A phenylalanine on a strand, with leucines and glutamates nearby, marked a site that was part greasy and part acidic. It belonged to the target, a Knr4/Smi1-like domain-containing protein from Pseudomonadota, and the binder was a nanobody. Every structure and every verdict on binding below came from computation, not measurement.

Target sequence: MPFNLSEEQLAQTEEELGAKLPHEYREAMKLDNGGEASTEEDDWEFYPIKDTSDRERLSSTCNHIINETESCKGFGNFPEEAVAIASNGLGDQMIFIKESEHFLKGVFLWLHETGELQELAATFNEIEKL

Starting nanobody, numbered sequentially along the chain: EVQLLESGGGEVQPGGSLRLSCAASGFTFSKSYMSWYRQAPGKQREWVSTISINGNTYYAESVKGRFTISRDNAKNTLYLQMSSLRAEDTAVYYCAKTYIIDGRVSEEYASWGQGTLVTVKP

Backbone model:
């Protein structure tokens, strides 16, 4: 069950990732760590950001973006620079792409069967988080 | 940090040849799509060529048959062999790390080198 997320916990994940996550995504996860979104063709469930502030939060955020990204890398065609932030339940992932020490502003769809990328939005604020 | 450094530009007579190189670092070169672009004075930057992760090559119609893109993954180096050069090939040539998004080479998300000038004399 998602909860509010502290700046401190978010910063720990950003340290592991090596870059600050896009601003509007950061603010959305601080208010509701997880949650859902809709895009034209899919419904999405956000992975949470890891929260180690107590045992229940640690337990409920085990499917966090770092773990889910590592799981996606096991499929072979997942981009090395990608960070998975949500699932449509069919294996496809909503991702950010990290270049060096910055995330690209775009929000992308990774299609698991083909490895193709599509642009879902130019910025995260265009994603309707419910 | 992605770093791309072009070299090999210069002046050449019409019909001549040049080979451009691009030294790449800061990313896994062998797992990246790589492209050449060019920008003539007063014009928008235009796509020239792309080479895929698997070595498949693609060319703009204006250079097809005259230019050859290649890569050396062991040396992290991208090449553009240019032949039968024409005055309209005069431009600054840019090496780029690119993504294929929505079935197209994406300029918006590309990482760019600083460019190397190719001048084809009248």
């Amino acid at each position: 069950m998602p909860f509010n997320l502290s700046e401190e916990q978010l910063a720990q994940t950003e340290e592991e990732l090596g870059a600050k996550l896009p601003h509007e995504y950061r603010e959305a996860m601080k208010l509701d760590n997880g949650g859902e979104a809709s895009t034209e063709e899919d419904d999405w469930e956000f992975y949470p950001i890891k929260d180690t502030s107590d045992r229940e939060r640690l337990s409920s955020t085990c499917n966090h973006i770092i773990n889910e990204t590592e799981s996606c890398k096991g499929f072979g065609n997942f981009p090395e620079e990608a960070v998975a932030i949500a699932s449509n339940g069919l294996g496809d992932q909503m991702i950010f792409i990290k270049e060096s020490e910055h995330f690209l502003k775009g929000v992308f769809l990774w299609l698991h069967e083909t490895g193709e990328l599509q642009e879902l939005a130019a910025t995260f604020n265009e994603i309707e988080k419910l | 940090e992605v770093q791309l450094l072009e070299s090999g530009g210069g002046e050449v007579q019409p019909g001549g040849s040049l080979r451009l190189s691009c030294a790449a670092s800061g990313f896994t070169f062998s797992k990246s799509y790589m492209s050449w672009y060019r920008q003539a004075p007063g014009k928008q930057r235009e796509w020239v060529s792309t080479i895929s992760i698997n070595g498949n090559t693609y060319y703009a119609e204006s250079v097809k048959g005259r230019f050859t893109i290649s890569r050396d993954n062991a040396k992290n180096t991208l090449y553009l062999q240019m032949s039968s050069l024409r005055a309209e090939d005069t431009a600054v040539y840019y090496c780029a790390k690119t993504y294929i998004i929505d079935g197209r080479v994406s300029e918006e998300y590309a990482s760019w080198g600083q460019g190397t000038l190719v001048t084809v004399k009248p």

The starting design, the first baseline, relied mostly on its CDR3 loop. Its Ile101 and Tyr109 lay against that phenylalanine, the target's Phe108, while its Lys97 formed salt bridges with the target's Glu81 and Glu99. All swaps were made in the binder.

The first design changed Lys31 to Arg and Asp102 to Asn, and it ranked lower. Arg31, in CDR1, gained a salt bridge with target Glu80 and a hydrogen bond to the backbone of target Gly76. Asn102 kept the aspartate's hydrogen bonds and removed a like charge beside target Glu119, but stopped touching target Gln118. These mostly favorable changes did not readily explain the decline.

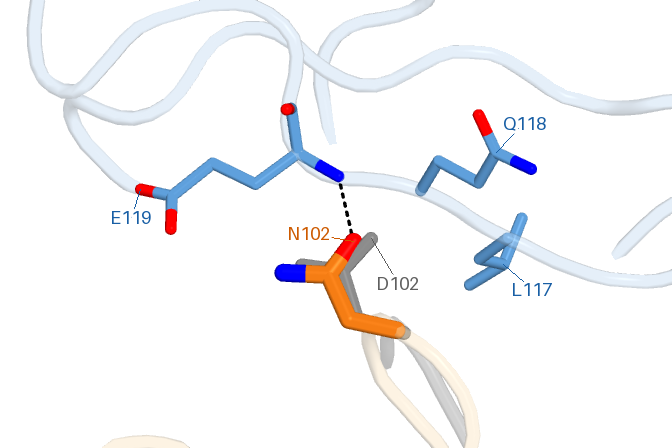
Asp102 to Asn beside target Leu117, Gln118 and Glu119, with the old side chain gray, the new one orange and the target's residues blue. Only one of the repeated predictions is pictured each time, with dashes for its possible hydrogen bonds; some don't hold up in repeat predictions, and the text doesn't count them.

Swapping Tyr99 to Arg and Tyr109 to Asn was predicted to destabilize the complex severely. Tyr99 had rested on the target's Ile97 and Glu99, and Tyr109 on a patch including its Leu104 and Phe108. No reliable placement emerged, perhaps because polar replacements covered these greasy surfaces poorly.

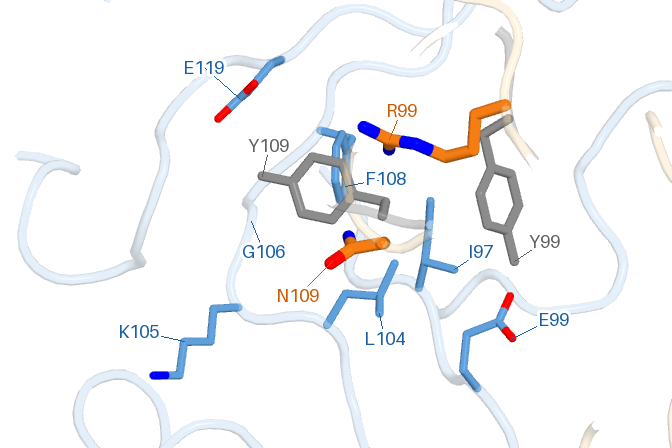
Tyr99 to Arg and Tyr109 to Asn, laid onto the earlier pose near target Ile97, Glu99, Leu104 and Phe108.

With Lys31 to Arg and Tyr109 to Arg, computed binding went down steeply. The binder's position became uncertain. Putting a charge where a ring had met target Leu104 and Phe108 was a plausible cause, though that swap was not tested alone.

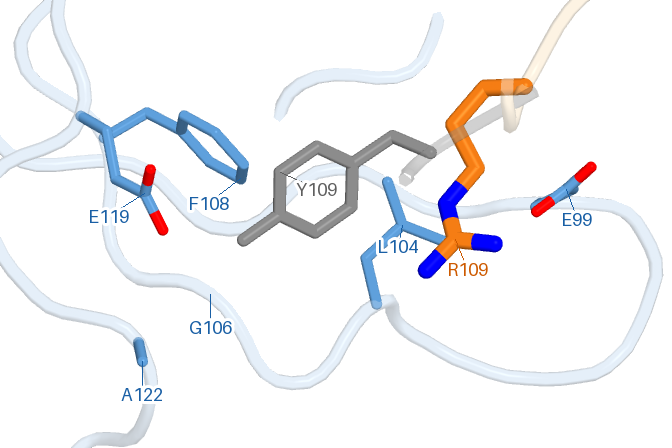
Tyr109 to Arg near target Leu104, Phe108 and Glu119.

Changing Ser32 to Tyr and Tyr33 to Phe was predicted to stabilize the complex greatly, and this design became the baseline. Neither CDR1 position had held a steady contact before. Now Tyr32 lay against the target's Pro79 and Glu81, hydrogen bonding to that glutamate and the backbone of target Glu80, while Phe33 covered target Gly115 and Glu116. The binder shifted, giving up its Lys97 and Tyr99 bonds to target Glu99. The new aromatic contacts probably outweighed that loss.

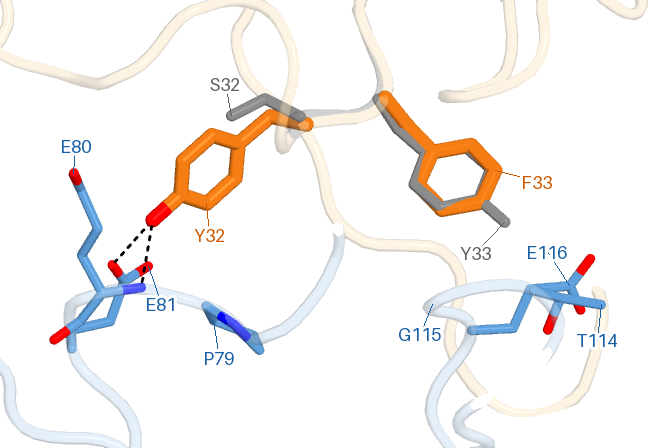
Ser32 to Tyr and Tyr33 to Phe near target Pro79, Glu81, Gly115 and Glu116, with the old binder laid onto the new pose.

A design carrying Thr28 to Val and Asp102 to Thr ranked far lower and gave no dependable structure. Valine lacked the hydroxyl with which Thr28 had bonded to target Glu80, while Asp102 had bonded to the backbone of target Leu117 and Glu119. Either change might have been responsible.

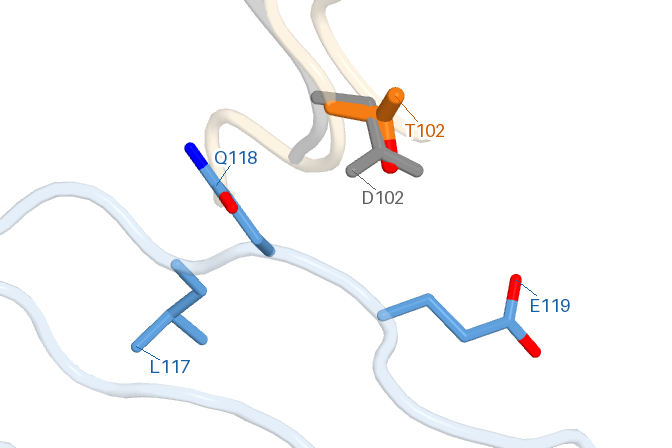
Asp102 to Thr alongside target Leu117, Gln118 and Glu119.

The single swap of Ile100 to Lys, in CDR3, was expected to hurt badly. Lysine preserved both the contact with target Glu116 and the backbone hydrogen bond with target Leu117, but the binder's Phe33 lost touch with target Gly115. No salt bridge appeared despite the nearby acid, and a compact, branched side chain may have supported the local packing better.

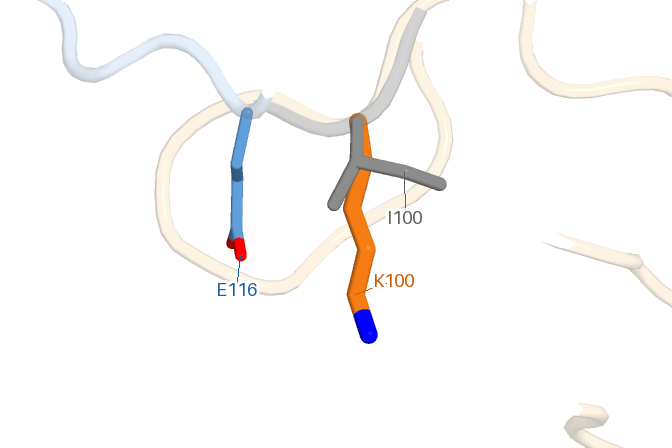
Ile100 to Lys next to target Glu116.

With Phe33 to Ala and Ile101 to Tyr, computed binding fell sharply, and the binder could not be placed with confidence. Alanine removed the ring over target Gly115, and tyrosine may have been too bulky for isoleucine's place against target Phe108 and Leu117.

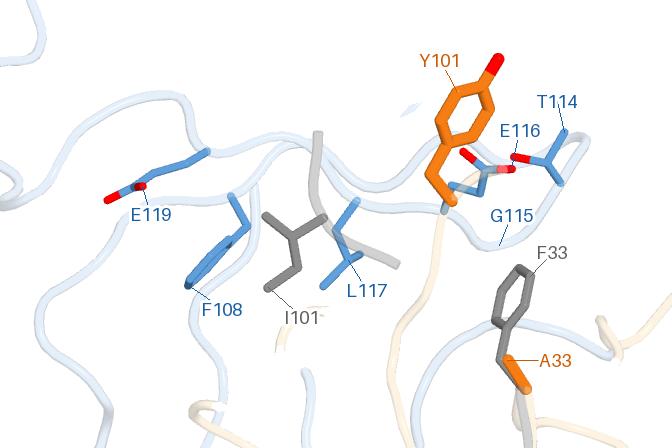
Ile101 to Tyr and Phe33 to Ala, laid onto the earlier pose near target Phe108, Gly115 and Leu117.

Pairing Phe33 to Leu with Asn54 to Arg ranked far below the baseline and left the geometry unresolved. Asn54, in CDR2, had only grazed target Glu113. Leucine retained the greasiness of Phe33 but not its flat face, which may have mattered against the exposed backbone of a glycine.

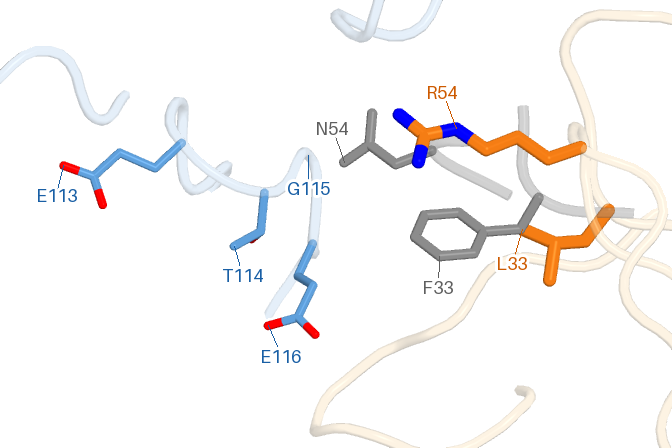
Phe33 to Leu and Asn54 to Arg beside target Glu113 through Glu116.

Phe33 to Leu, this time with Tyr109 to Met, was predicted to destabilize the complex greatly. The binder lost two rings, one facing target Gly115 and Glu116 and the other facing target Leu104 and Phe108. No trustworthy model resulted, and their separate contributions remained unknown.

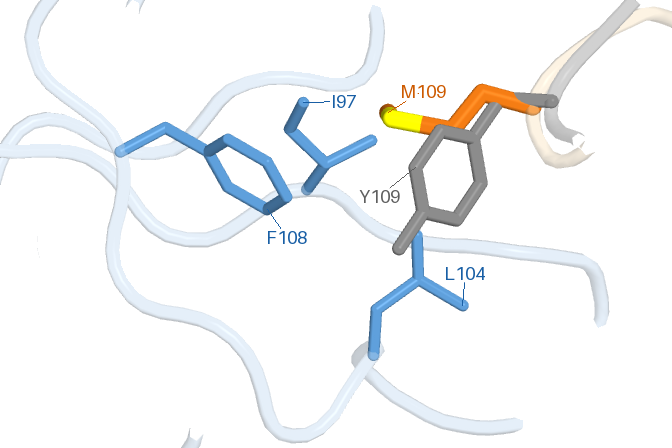
Tyr109 to Met near target Ile97, Leu104 and Phe108.

Swapping Thr28 to Asp and Asp102 to Ser sent computed binding far down, with no settled arrangement of the chains. Asp28 may have been repelled by target Glu80, the threonine's former partner, and serine may have held the backbone of target Glu119 less well than aspartate.

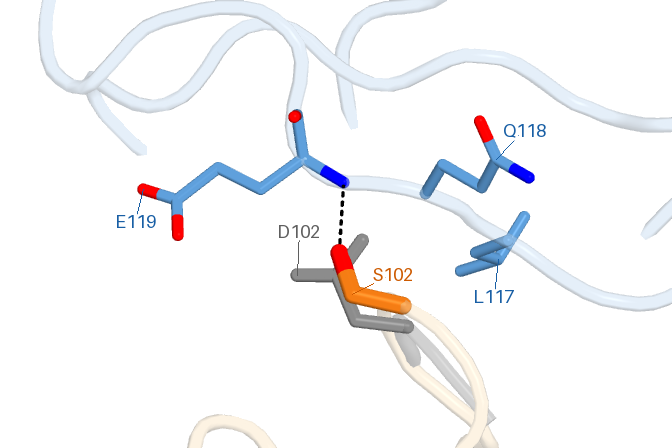
Asp102 to Ser beside target Leu117, Gln118 and Glu119.

On its own, Lys31 to Arg ranked higher and joined the baseline. Lysine had simply leaned on target Gly76. Arginine hydrogen bonded to the backbone of target Lys73, Phe75 and Phe78 and touched target Glu80. Its guanidinium group, able to donate to several carbonyls at once, probably suited this loop. The same swap had appeared in two lower-ranked designs, but with other swaps and before the binder shifted.

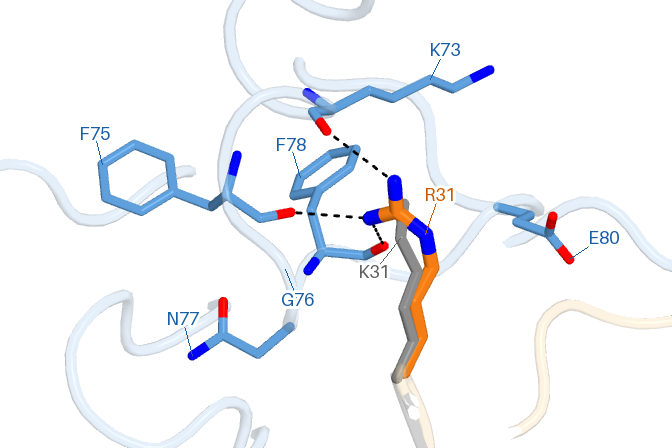
Lys31 to Arg among target Lys73, Phe75, Gly76, Phe78 and Glu80.

Trimming Ile100 to Val left computed binding about the same, so isoleucine stayed. Valine, also branched and nonpolar, reproduced the contact with target Glu116 and the backbone bond with target Leu117, suggesting that the extra carbon added little.

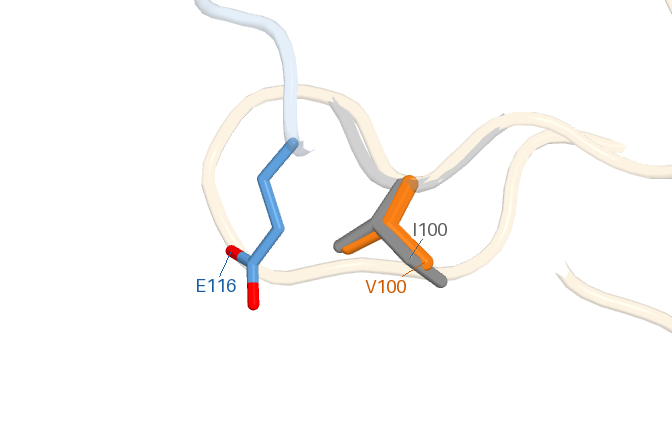
Ile100 to Val next to target Glu116.

Changing Tyr32 to Ser and Tyr58 to Lys was expected to hurt greatly. Serine lost all of the tyrosine's contacts with target Pro79, Glu80 and Glu81. Binder position 58, in CDR2, made no lasting contact in either form, so the missing Tyr32 was the likelier cause.

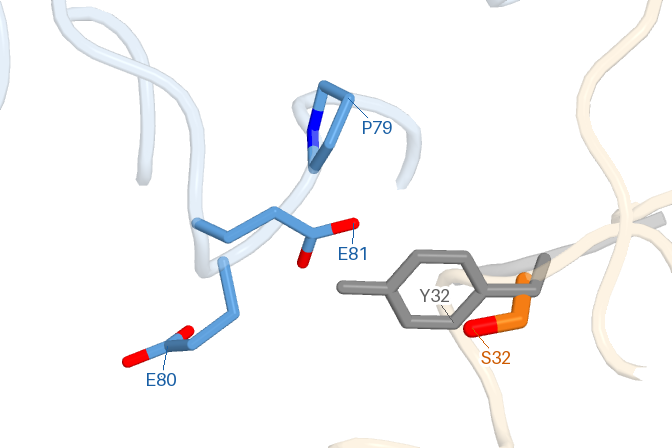
Tyr32 to Ser beside target Pro79, Glu80 and Glu81.

Phe33 to Arg, made alone, ranked far lower. With the ring gone from target Gly115 and Glu116, no convincing complex emerged. A flexible, charged side chain apparently could not replace that nonpolar face, even beside a glutamate.

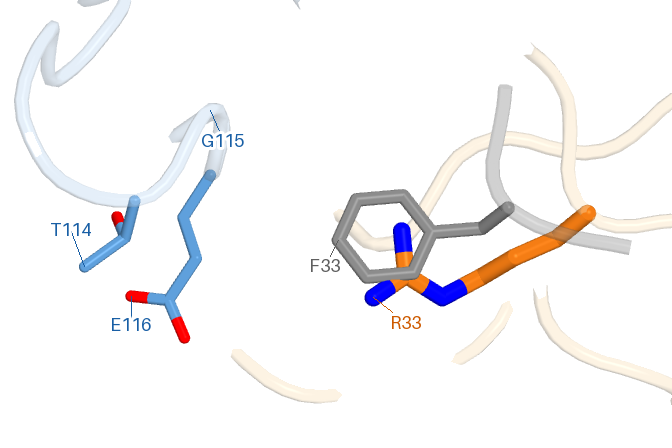
Phe33 to Arg near target Thr114, Gly115 and Glu116.

With Ile53 to Pro and Tyr109 to Leu, computed binding went up, and both swaps entered the baseline. Proline touched target Asn77 as isoleucine had. Leucine kept the contact with target Leu104 but not target Phe108, and the binder's Arg31 gained one with target Gly76. Proline may have stiffened CDR2, but the contacts did not clearly explain the gain, and neither swap could be credited alone.

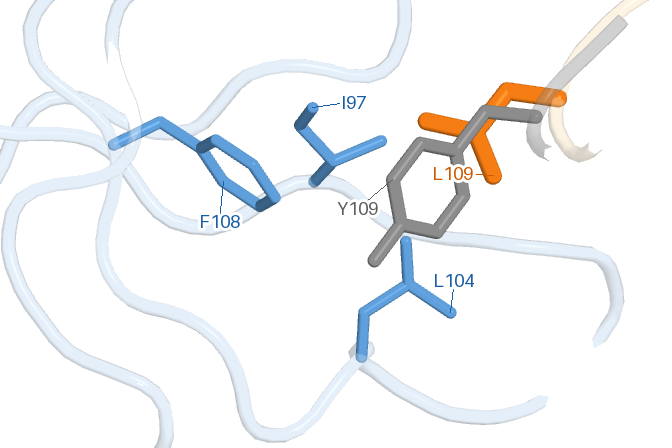
Tyr109 to Leu near target Ile97, Leu104 and Phe108.

Swapping Tyr32 to Ser and Phe33 to Tyr was predicted to destabilize the complex severely. Serine again gave up the contacts with target Pro79 through Glu81, and Tyr33 bonded to the backbone of target Thr114 instead of covering target Gly115 and Glu116. The binder's Arg31 and Pro53 also lost contacts, suggesting that the aromatic pair had helped seat its neighbors.

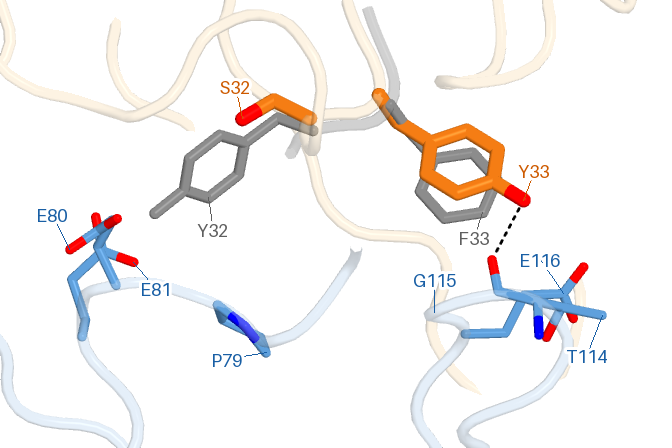
Phe33 to Tyr and Tyr32 to Ser near target Pro79, Glu81, Thr114 and Gly115.

A design with Asn54 to Asp and Ile100 to Val ranked about level with the baseline, and neither swap was kept. Aspartate, like asparagine, only brushed target Glu113, probably too lightly for its charge to matter. Valine again matched isoleucine's contacts with target Glu116 and Leu117.

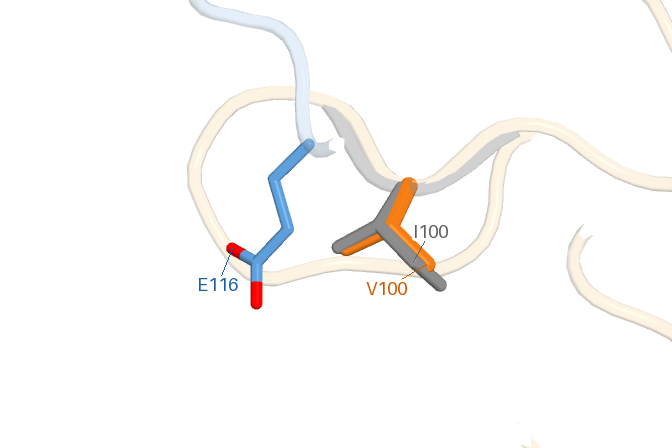
Ile100 to Val beside target Glu116.

The best design overall carried Lys31 to Arg, Ser32 to Tyr, Tyr33 to Phe, Ile53 to Pro and Tyr109 to Leu. It ranked far above the start, and its interface was predicted with confidence.

Final nanobody: EVQLLESGGGEVQPGGSLRLSCAASGFTFSRYFMSWYRQAPGKQREWVSTISPNGNTYYAESVKGRFTISRDNAKNTLYLQMSSLRAEDTAVYYCAKTYIIDGRVSEELASWGQGTLVTVKP

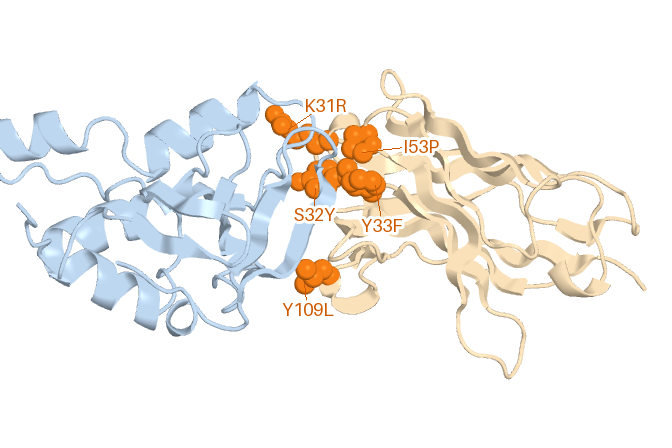
The whole final complex, with the target pale blue, the binder pale orange and the side chains that differ from the start as orange spheres.

Against this target, the predictions favored a binder anchored through both CDR1 and CDR3. In CDR1 they favored Arg31 for the target's loop carbonyls, Tyr32 for target Pro79 and Glu81, and Phe33 over target Gly115, with Thr28 bonding to target Glu80. In CDR3 they favored a branched, nonpolar residue at 100 and retaining Asp102, both pairing with the backbone of target Leu117. Greasy side chains at binder positions 101 and 109 covered target Phe108 and Leu104, the binder's Lys97 and Tyr99 held target Glu81, and its Pro53 met target Asn77. The changes to avoid were replacing Tyr32 or Phe33, putting a positive charge at 33 or 100 merely because a glutamate lay nearby and, on the evidence of paired swaps only, making 109 strongly polar or disturbing Thr28 and Asp102.